A nanobody against a DUF4242 domain-containing protein from Natrialbaceae

Target sequence, possibly one domain of the protein: MSEPELEDFLILRDLDEPLSGETFEAAAEGSVDAVQDLKDEGVGIRWVKSDVRTQQDGAVVGTVCHFQAEDEDTLYKHADRAGLPVTRIDRHGKTLANE

Starting nanobody sequence: QVQLQESGGGLVAAGGSLRLSCAASGNTSSIRYVGWYRQAPGKERELVASIGAFANRYYADSVKGRFTISRDNAKNTVYLAMASLKPEDTAVYYCAARDPTPDPEDYRSASAWNYWGQGTQVTVSS

Backbone model:
Amino acid sequence: MSEPELEDFLILRDLDEPLSGETFEAAAEGSVDAVQDLKDEGVGIRWVKSDVRTQQDGAVVGTVCHFQAEDEDTLYKHADRAGLPVTRIDRHGKTLANE
Amino acid sequence: QVQLQESGGGLVAAGGSLRLSCAASGNTSSIRYVGWYRQAPGKERELVASIGAFANRYYADSVKGRFTISRDNAKNTVYLAMASLKPEDTAVYYCAARDPTPDPEDYRSASAWNYWGQGTQVTVSS
């Protein structure tokens, strides 16, 4: 079977209130489950990584998530199943870095 | 399975406040959203507020600024703080919860929610 063509996306998720790291990690388990459920249904999705945004005291205020998916609608389905906000979805361009 | 138990309803004068509680028990790890519906006599149920796994909140326009949904994860309890209550807020308030079901057409529809409490009466006297 050929693998579906996936596009790279960046998803901004702003939280309405800061969460402790413990609360955030427990809630983020839903993302893992939702990815697996969608894969089991034959939907092309892959969680590449997430960068967690925090306040100085370590409380989580949001994420920037890199996903590969068939389309934006897949990412909204994932977010709904996982119970997560979506603030904005953009295409993932190239990475600029200072080596 | 998940069981939901509401509490905190009652009679209150207009302008007053109430705080509803929804305690969840059972296999709650799959629950992604908890919400409050209300149904006034002769009307359809309406989604009043909900809270997601990252504390992402929704409020119906009729209650924005007056109602606040919050969650205490240690107690598996969701609260609806209701302030500046009006006679039109009189209804039976139901706690509801969703696990990850495939593609509900309308997340505000009652059919999108898997688990329901028995309801608690809120009566606001003029």

The site combined helical residues of the target (Thr23, Phe24, Ala27, Gly30, Asp33, Lys77 and Asp80 to Ala82) with loop residues (Leu15 to Glu17, Leu19 and Gly83 to Pro85). The starting nanobody placed CDR2 against a hydrophobic patch and the adjoining loops, CDR1 near Asp33, Ala82 and Gly83, and CDR3 against the charged Lys77, Asp80 and Arg81. Numbering is sequential along each chain and follows no antibody scheme.

All structures and effects on binding were computed, not measured, with each outcome reflecting how a structure prediction model rated the interface. Each step modified the working design, the best up to that point, and was compared with it.

Step 1. With threonine in place of Arg57 in CDR2, predicted binding was weaker. The arginine had formed a salt bridge with the target's Glu17, while its backbone hydrogen-bonded to Asp16. Threonine is short and neutral, so the loss of charge pairing with this acidic loop was a likely cause. The variant could not be placed reliably on the target and was discarded.

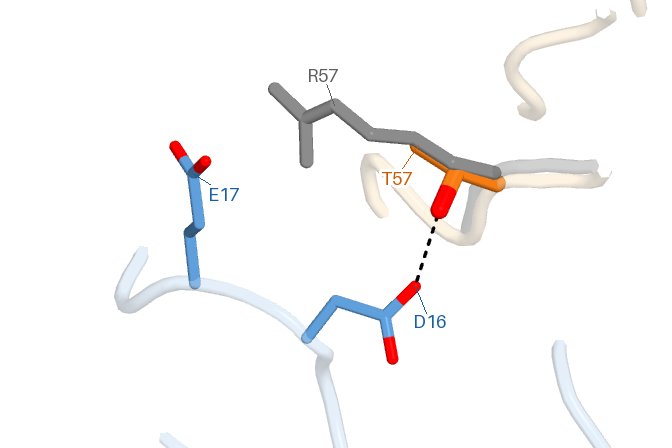
Threonine in place of Arg57 near Asp16 and Glu17, with the old side chain in gray, the new one in orange and target residues in blue. Only one of the repeated predictions is pictured each time, with dashes for its possible hydrogen bonds; some don't hold up in repeat predictions, and the text doesn't count them.

Step 2. Glycine in place of Arg57 in CDR2 was expected to reduce affinity. Glycine can make backbone hydrogen bonds, but it offers no partner for the target's Glu17 and makes a loop more flexible. The binding geometry was again uncertain, consistent with a role for the arginine side chain, and Arg57 stayed.

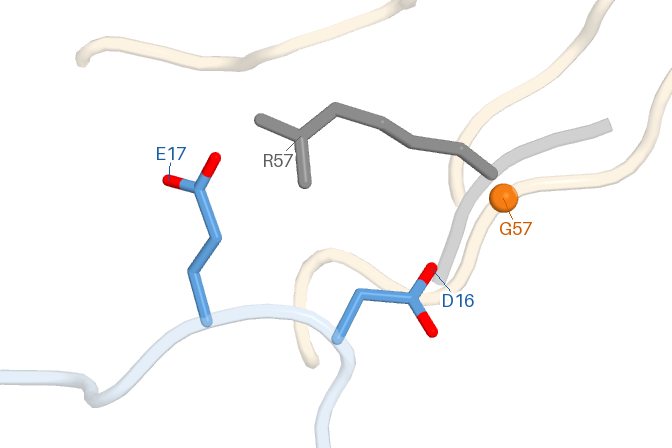
Glycine in place of Arg57, with the target's Asp16 and Glu17.

Step 3. Proline in place of Asp103 in CDR3 scored below the working design. The aspartate had formed a salt bridge with the target's Lys77. Proline removes that negative charge and restricts the backbone, and either effect could explain the result. No dependable model of the complex emerged, and the replacement was dropped.

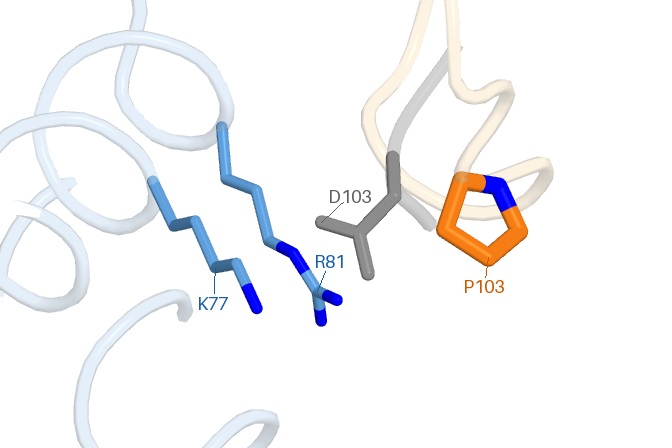
Proline in place of Asp103, overlaid on the earlier design's pose, with the target's Lys77 and Arg81.

Step 4. With tyrosine in place of Phe54 in CDR2 and methionine in place of Thr101 in CDR3, computed binding went down. Phe54 had rested against the target's Leu15, Leu19, Phe24, Ala27, Ala28, Leu84 and Pro85, whereas Thr101 only grazed Arg81. A hydroxyl may have been hard to accommodate in such a nonpolar patch, but the variant's position was unresolved and the methionine could also have contributed. Neither was kept.

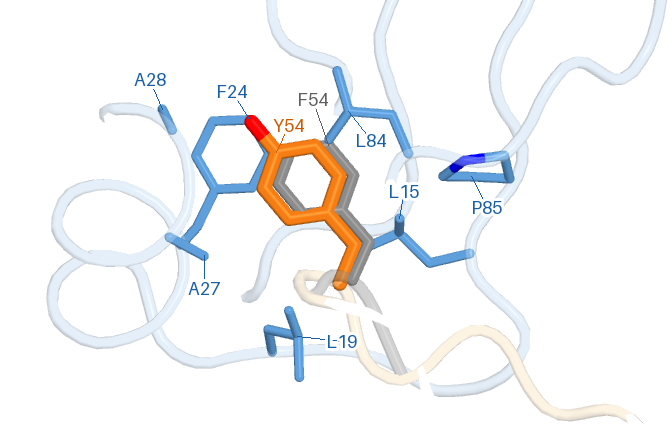
Tyrosine in place of Phe54 among the target's Leu15, Leu19, Phe24, Ala27, Ala28, Leu84 and Pro85.

Step 5. Leucine in place of Phe54 and aspartate in place of Asn56, both in CDR2, were predicted to destabilize the complex. Asn56 had hydrogen-bonded to the backbone of the target's Gly83 and lain against Pro85. Aspartate lacks the amide hydrogen-bond donor and adds negative charge near an acidic loop, while leucine alters the fit to the hydrophobic patch. This variant, which had no reliable placement, could not separate those effects and was set aside.

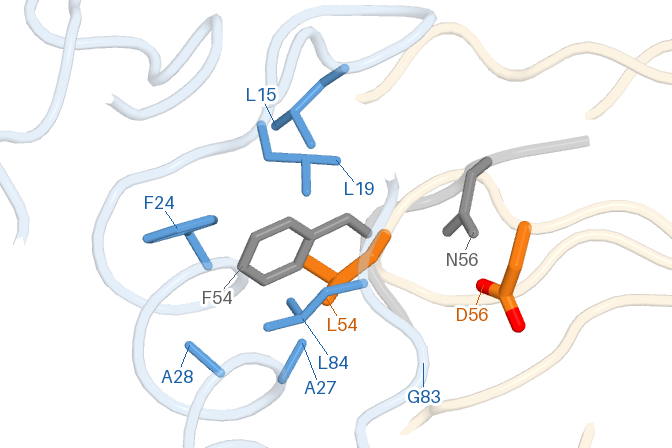
Leucine in place of Phe54 and aspartate in place of Asn56, with target residues including Leu15, Phe24, Gly83 and Leu84.

Step 6. Leucine in place of Phe54 and isoleucine in place of Ala55, both in CDR2, gave weaker predicted binding. Ala55 had touched the target's Glu17, beside the patch occupied by Phe54. A bulky, branched residue might have crowded the glutamate or distorted CDR2, although the new contacts could not be established and the leucine's share remained open. The working design was unchanged.

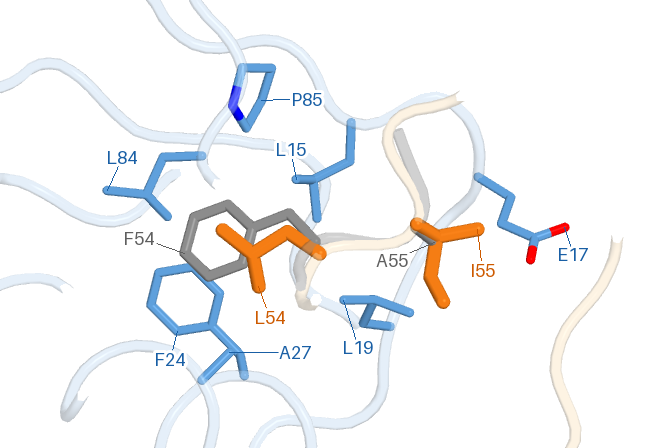
Leucine in place of Phe54 and isoleucine in place of Ala55, with target residues including Leu15, Glu17, Leu19 and Phe24.

Step 7. With threonine in place of Ala53 and lysine in place of Arg57, both in CDR2, the variant scored below the working design. Ala53 had sat against the target's Gly83, joined to it by a hydrogen bond between the backbones, and so close an approach may leave little room for threonine. Lysine retains the positive charge that paired with Glu17 but lacks arginine's reach and broad guanidinium group. Either could have been responsible for the poorly defined complex, and both were rejected.

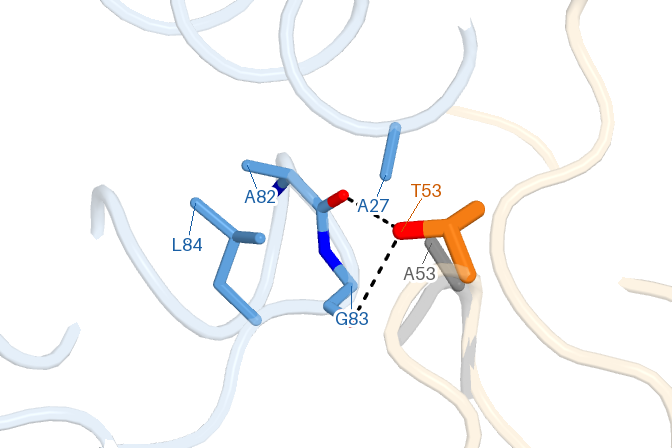
Threonine in place of Ala53, with the target's Ala27, Ala82, Gly83 and Leu84.

Step 8. Glutamate in place of Arg32 in CDR1 and tyrosine in place of Asp103 in CDR3 were expected to reduce affinity. Arg32 had paired with the target's Asp33 and touched Ala82, while Asp103 had paired with Lys77. The replacements put like charges together at one site and removed the charge at the other, a plausible joint explanation. The variant's orientation was uncertain, and it was not carried forward.

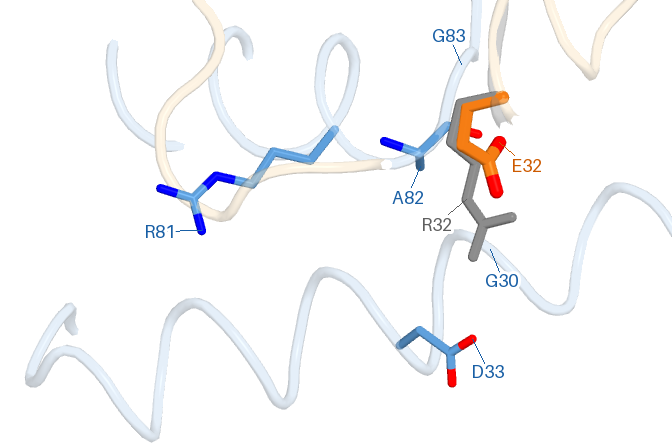
Glutamate in place of Arg32, overlaid on the earlier design's pose, with target residues including Gly30, Asp33 and Ala82.

Step 9. With leucine in place of Phe54 in CDR2, predicted binding was stronger. Leucine kept the contacts with the target's Leu15, Leu19, Phe24, Ala27, Leu84 and Pro85 and gave up only Ala28, suggesting that a smaller aliphatic side chain fitted the patch more comfortably. This variant became the working design. Because leucine was favorable alone, the losses in steps 5 and 6 probably arose from the accompanying Asp56 and Ile55.

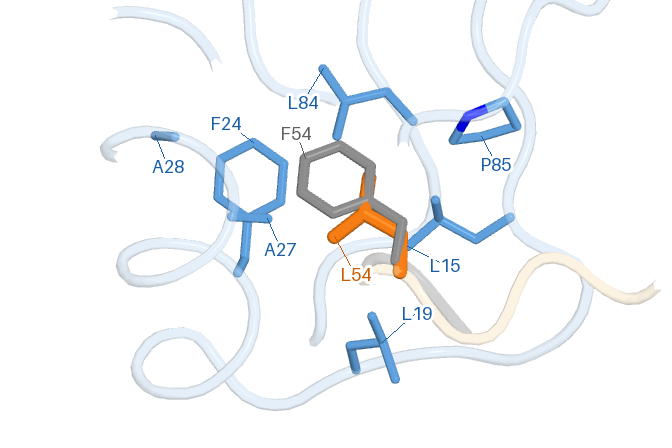
Leucine in place of Phe54 among the target's Leu15, Leu19, Phe24, Ala27, Ala28, Leu84 and Pro85.

Step 10. Phenylalanine in place of Tyr107 and proline in place of Ala110, both in CDR3, scored above the working design. Tyr107 had leaned on the target's Asp80, but phenylalanine made no lasting contact, and neither did alanine or proline at position 110. Elsewhere, the nanobody's Asp103 gained a salt bridge with the target's Arg81. The benefit may therefore have come from a shift in the loop, though it could not be assigned to either replacement. Both were retained.

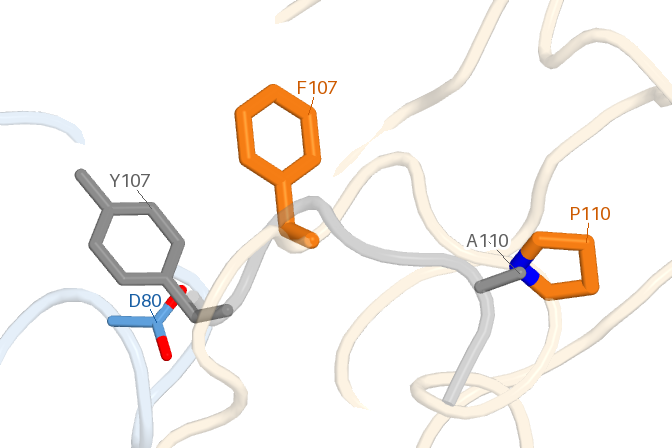
Phenylalanine in place of Tyr107 and proline in place of Ala110, with the target's Asp80.

Step 11. With phenylalanine in place of Tyr33 in CDR1 and proline in place of Phe107 in CDR3, computed binding went up sharply. In the working design, Tyr33 had touched the target's Gly83 and hydrogen-bonded to the backbone of Asp80. Phenylalanine lost that bond but lay against both residues, while Pro107 brushed Asp80, where Phe107 had no stable contact. Closer ring packing or a stiffer CDR3 might have helped, but these modest contact changes did not explain so large a gain. The pair entered the working design together.

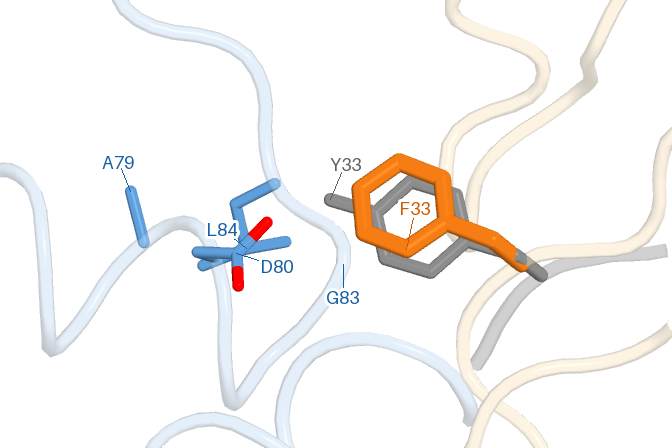
Phenylalanine in place of Tyr33, with the target's Ala79, Asp80, Gly83 and Leu84.

Step 12. Leucine in place of Asp99 in CDR3 was expected to enhance affinity. Neither side chain made persistent contact with the target, but the nanobody's nearby Thr101 now rested against the target's Arg81. The effect thus appeared indirect, perhaps through the shape of the loop or the removal of a negative charge facing an acidic protein. Leu99 was carried forward.

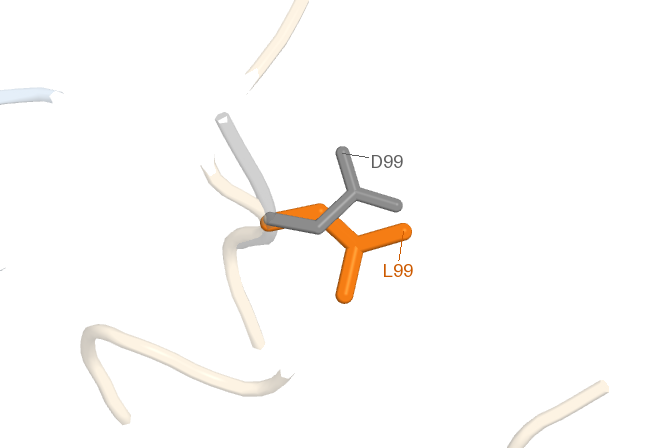
Leucine in place of Asp99, with no target residue close enough to be drawn.

Step 13. With leucine in place of Arg57 in CDR2 and asparagine in place of Pro104 in CDR3, predicted binding was much weaker. Arg57 had still been bonded to the target's Asp16 and Glu17, whereas Pro104 made only slight contact with Asp80. The loss of the Glu17 salt bridge was a likely factor, as in steps 1 and 2, although removing proline may also have loosened CDR3. The variant yielded no trustworthy arrangement on the target and was discarded.

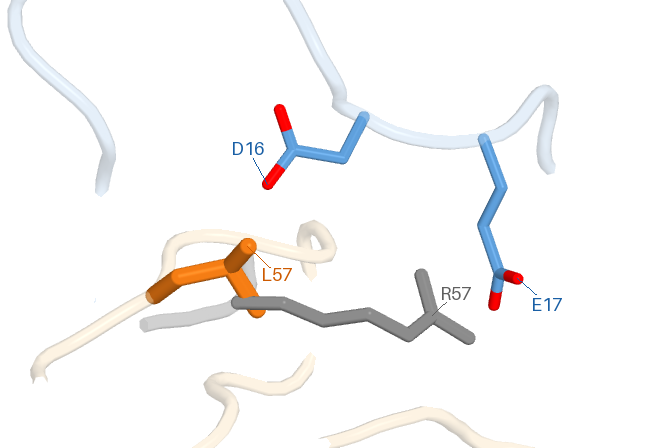
Leucine in place of Arg57, with the target's Asp16 and Glu17.

Step 14. Aspartate in place of Asn56 in CDR2 and glycine in place of Pro104 in CDR3 scored far below the working design. Asn56 had been hydrogen-bonded to the backbone of the target's Gly83 and in contact with Pro85, and the result echoed step 5, which also put aspartate there. Glycine may have added a penalty by freeing the loop near the target's Asp80. The complex was too uncertain for new contacts to be read, and neither replacement was kept.

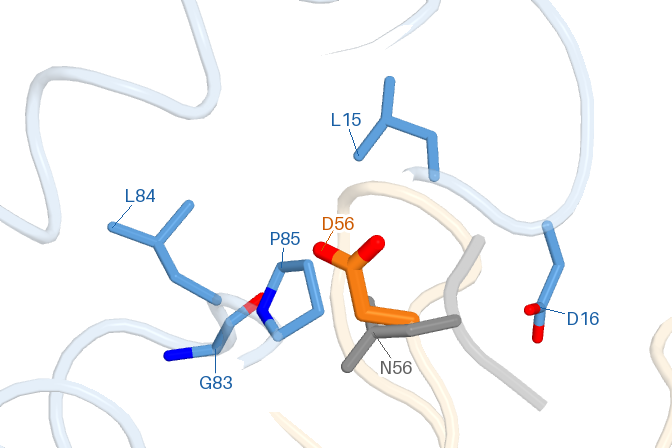
Aspartate in place of Asn56, with the target's Leu15, Asp16, Gly83, Leu84 and Pro85.

Step 15. With serine in place of Arg32 in CDR1 and phenylalanine in place of Ala53 in CDR2, computed binding went down steeply. By this stage Arg32 touched the target's Ala82 but no longer paired with Asp33, while Ala53 remained bonded to the Gly83 backbone. An aromatic ring could have forced those backbones apart, and serine may have lost the Ala82 contact. No reliable placement was obtained to check either idea, and the working design stood.

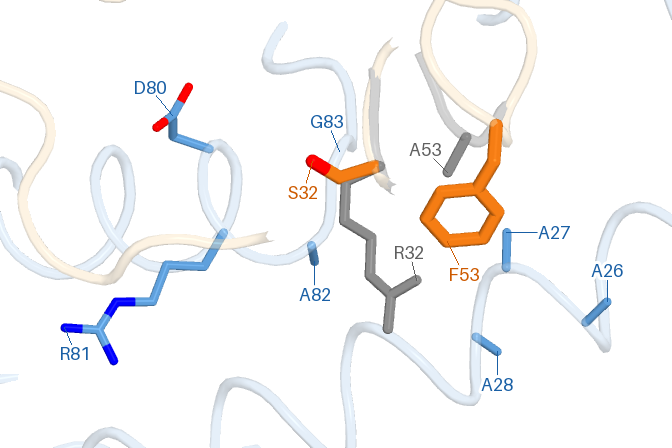
Serine in place of Arg32 and phenylalanine in place of Ala53, overlaid on the earlier design's pose, with target residues including Ala27, Ala82 and Gly83.

Step 16. Phenylalanine in place of Leu54 in CDR2 and glycine in place of Pro100 in CDR3 were predicted to destabilize the complex greatly. Phenylalanine occupied the same hydrophobic patch and regained the target's Ala28, reversing the favorable replacement of step 9. Glycine only skimmed the target's Arg81, against which proline had packed. A poorer fit in the patch and a more flexible CDR3 may both have contributed, and the pair was rejected.

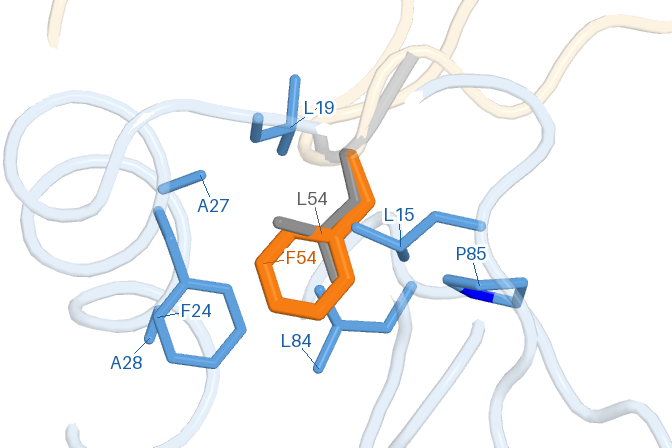
Phenylalanine in place of Leu54 among the target's Leu15, Leu19, Phe24, Ala27, Ala28, Leu84 and Pro85.

The best design overall came from step 12. It differed from the start by Phe33, Leu54, Leu99, Pro107 and Pro110, had far stronger predicted binding, and formed a confidently modelled interface.

Final nanobody sequence: QVQLQESGGGLVAAGGSLRLSCAASGNTSSIRFVGWYRQAPGKERELVASIGALANRYYADSVKGRFTISRDNAKNTVYLAMASLKPEDTAVYYCAARLPTPDPEDPRSPSAWNYWGQGTQVTVSS

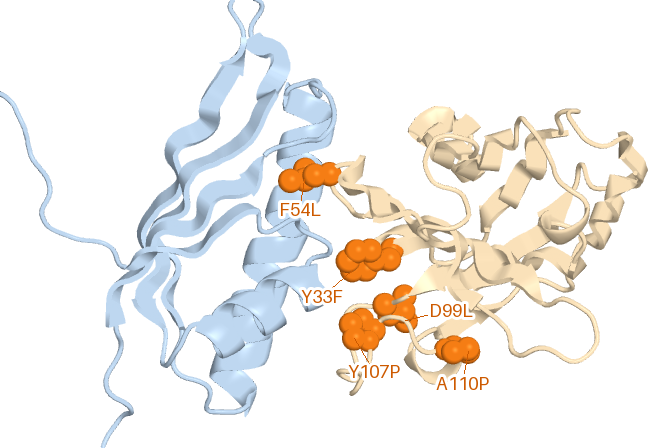
The final complex, with the target in pale blue, the nanobody in pale orange and side chains that differ from the start as orange spheres.

The predictions favored a binder whose CDR2 combined a hydrophobic anchor with specific polar contacts. At position 54, leucine was preferred to phenylalanine for the target's patch of Leu15, Leu19, Phe24, Ala27, Leu84 and Pro85. Around it, the preferred design kept a small Ala53 and the neutral amide of Asn56 against the target's Gly83 backbone, and Arg57 against Asp16 and Glu17.

Along the target's Lys77 to Gly83 stretch, the predictions favored complementary charges supported by close packing. The nanobody's Arg98 paired with Asp80, although it was never varied, and Asp103 paired with Lys77 and Arg81. Its Pro100 and Thr101 lay against Arg81, Phe33 against Asp80 and Gly83, and Arg32 against Ala82. Leu99, and the paired replacements that introduced Pro107 and Pro110, suggested that CDR3 residues with little direct contact could also improve computed binding.

The clearest changes to avoid, according to the predictions, were removing the charge of Arg57 or Asp103 and, by inference, placing aspartate at 56 or isoleucine at 55. Larger residues at 53, tyrosine at 54, lysine at 57, and the loss of Arg32, Pro100 or Pro104 also accompanied weaker predicted binding, but each was tested only alongside another replacement, so those cautions were less certain.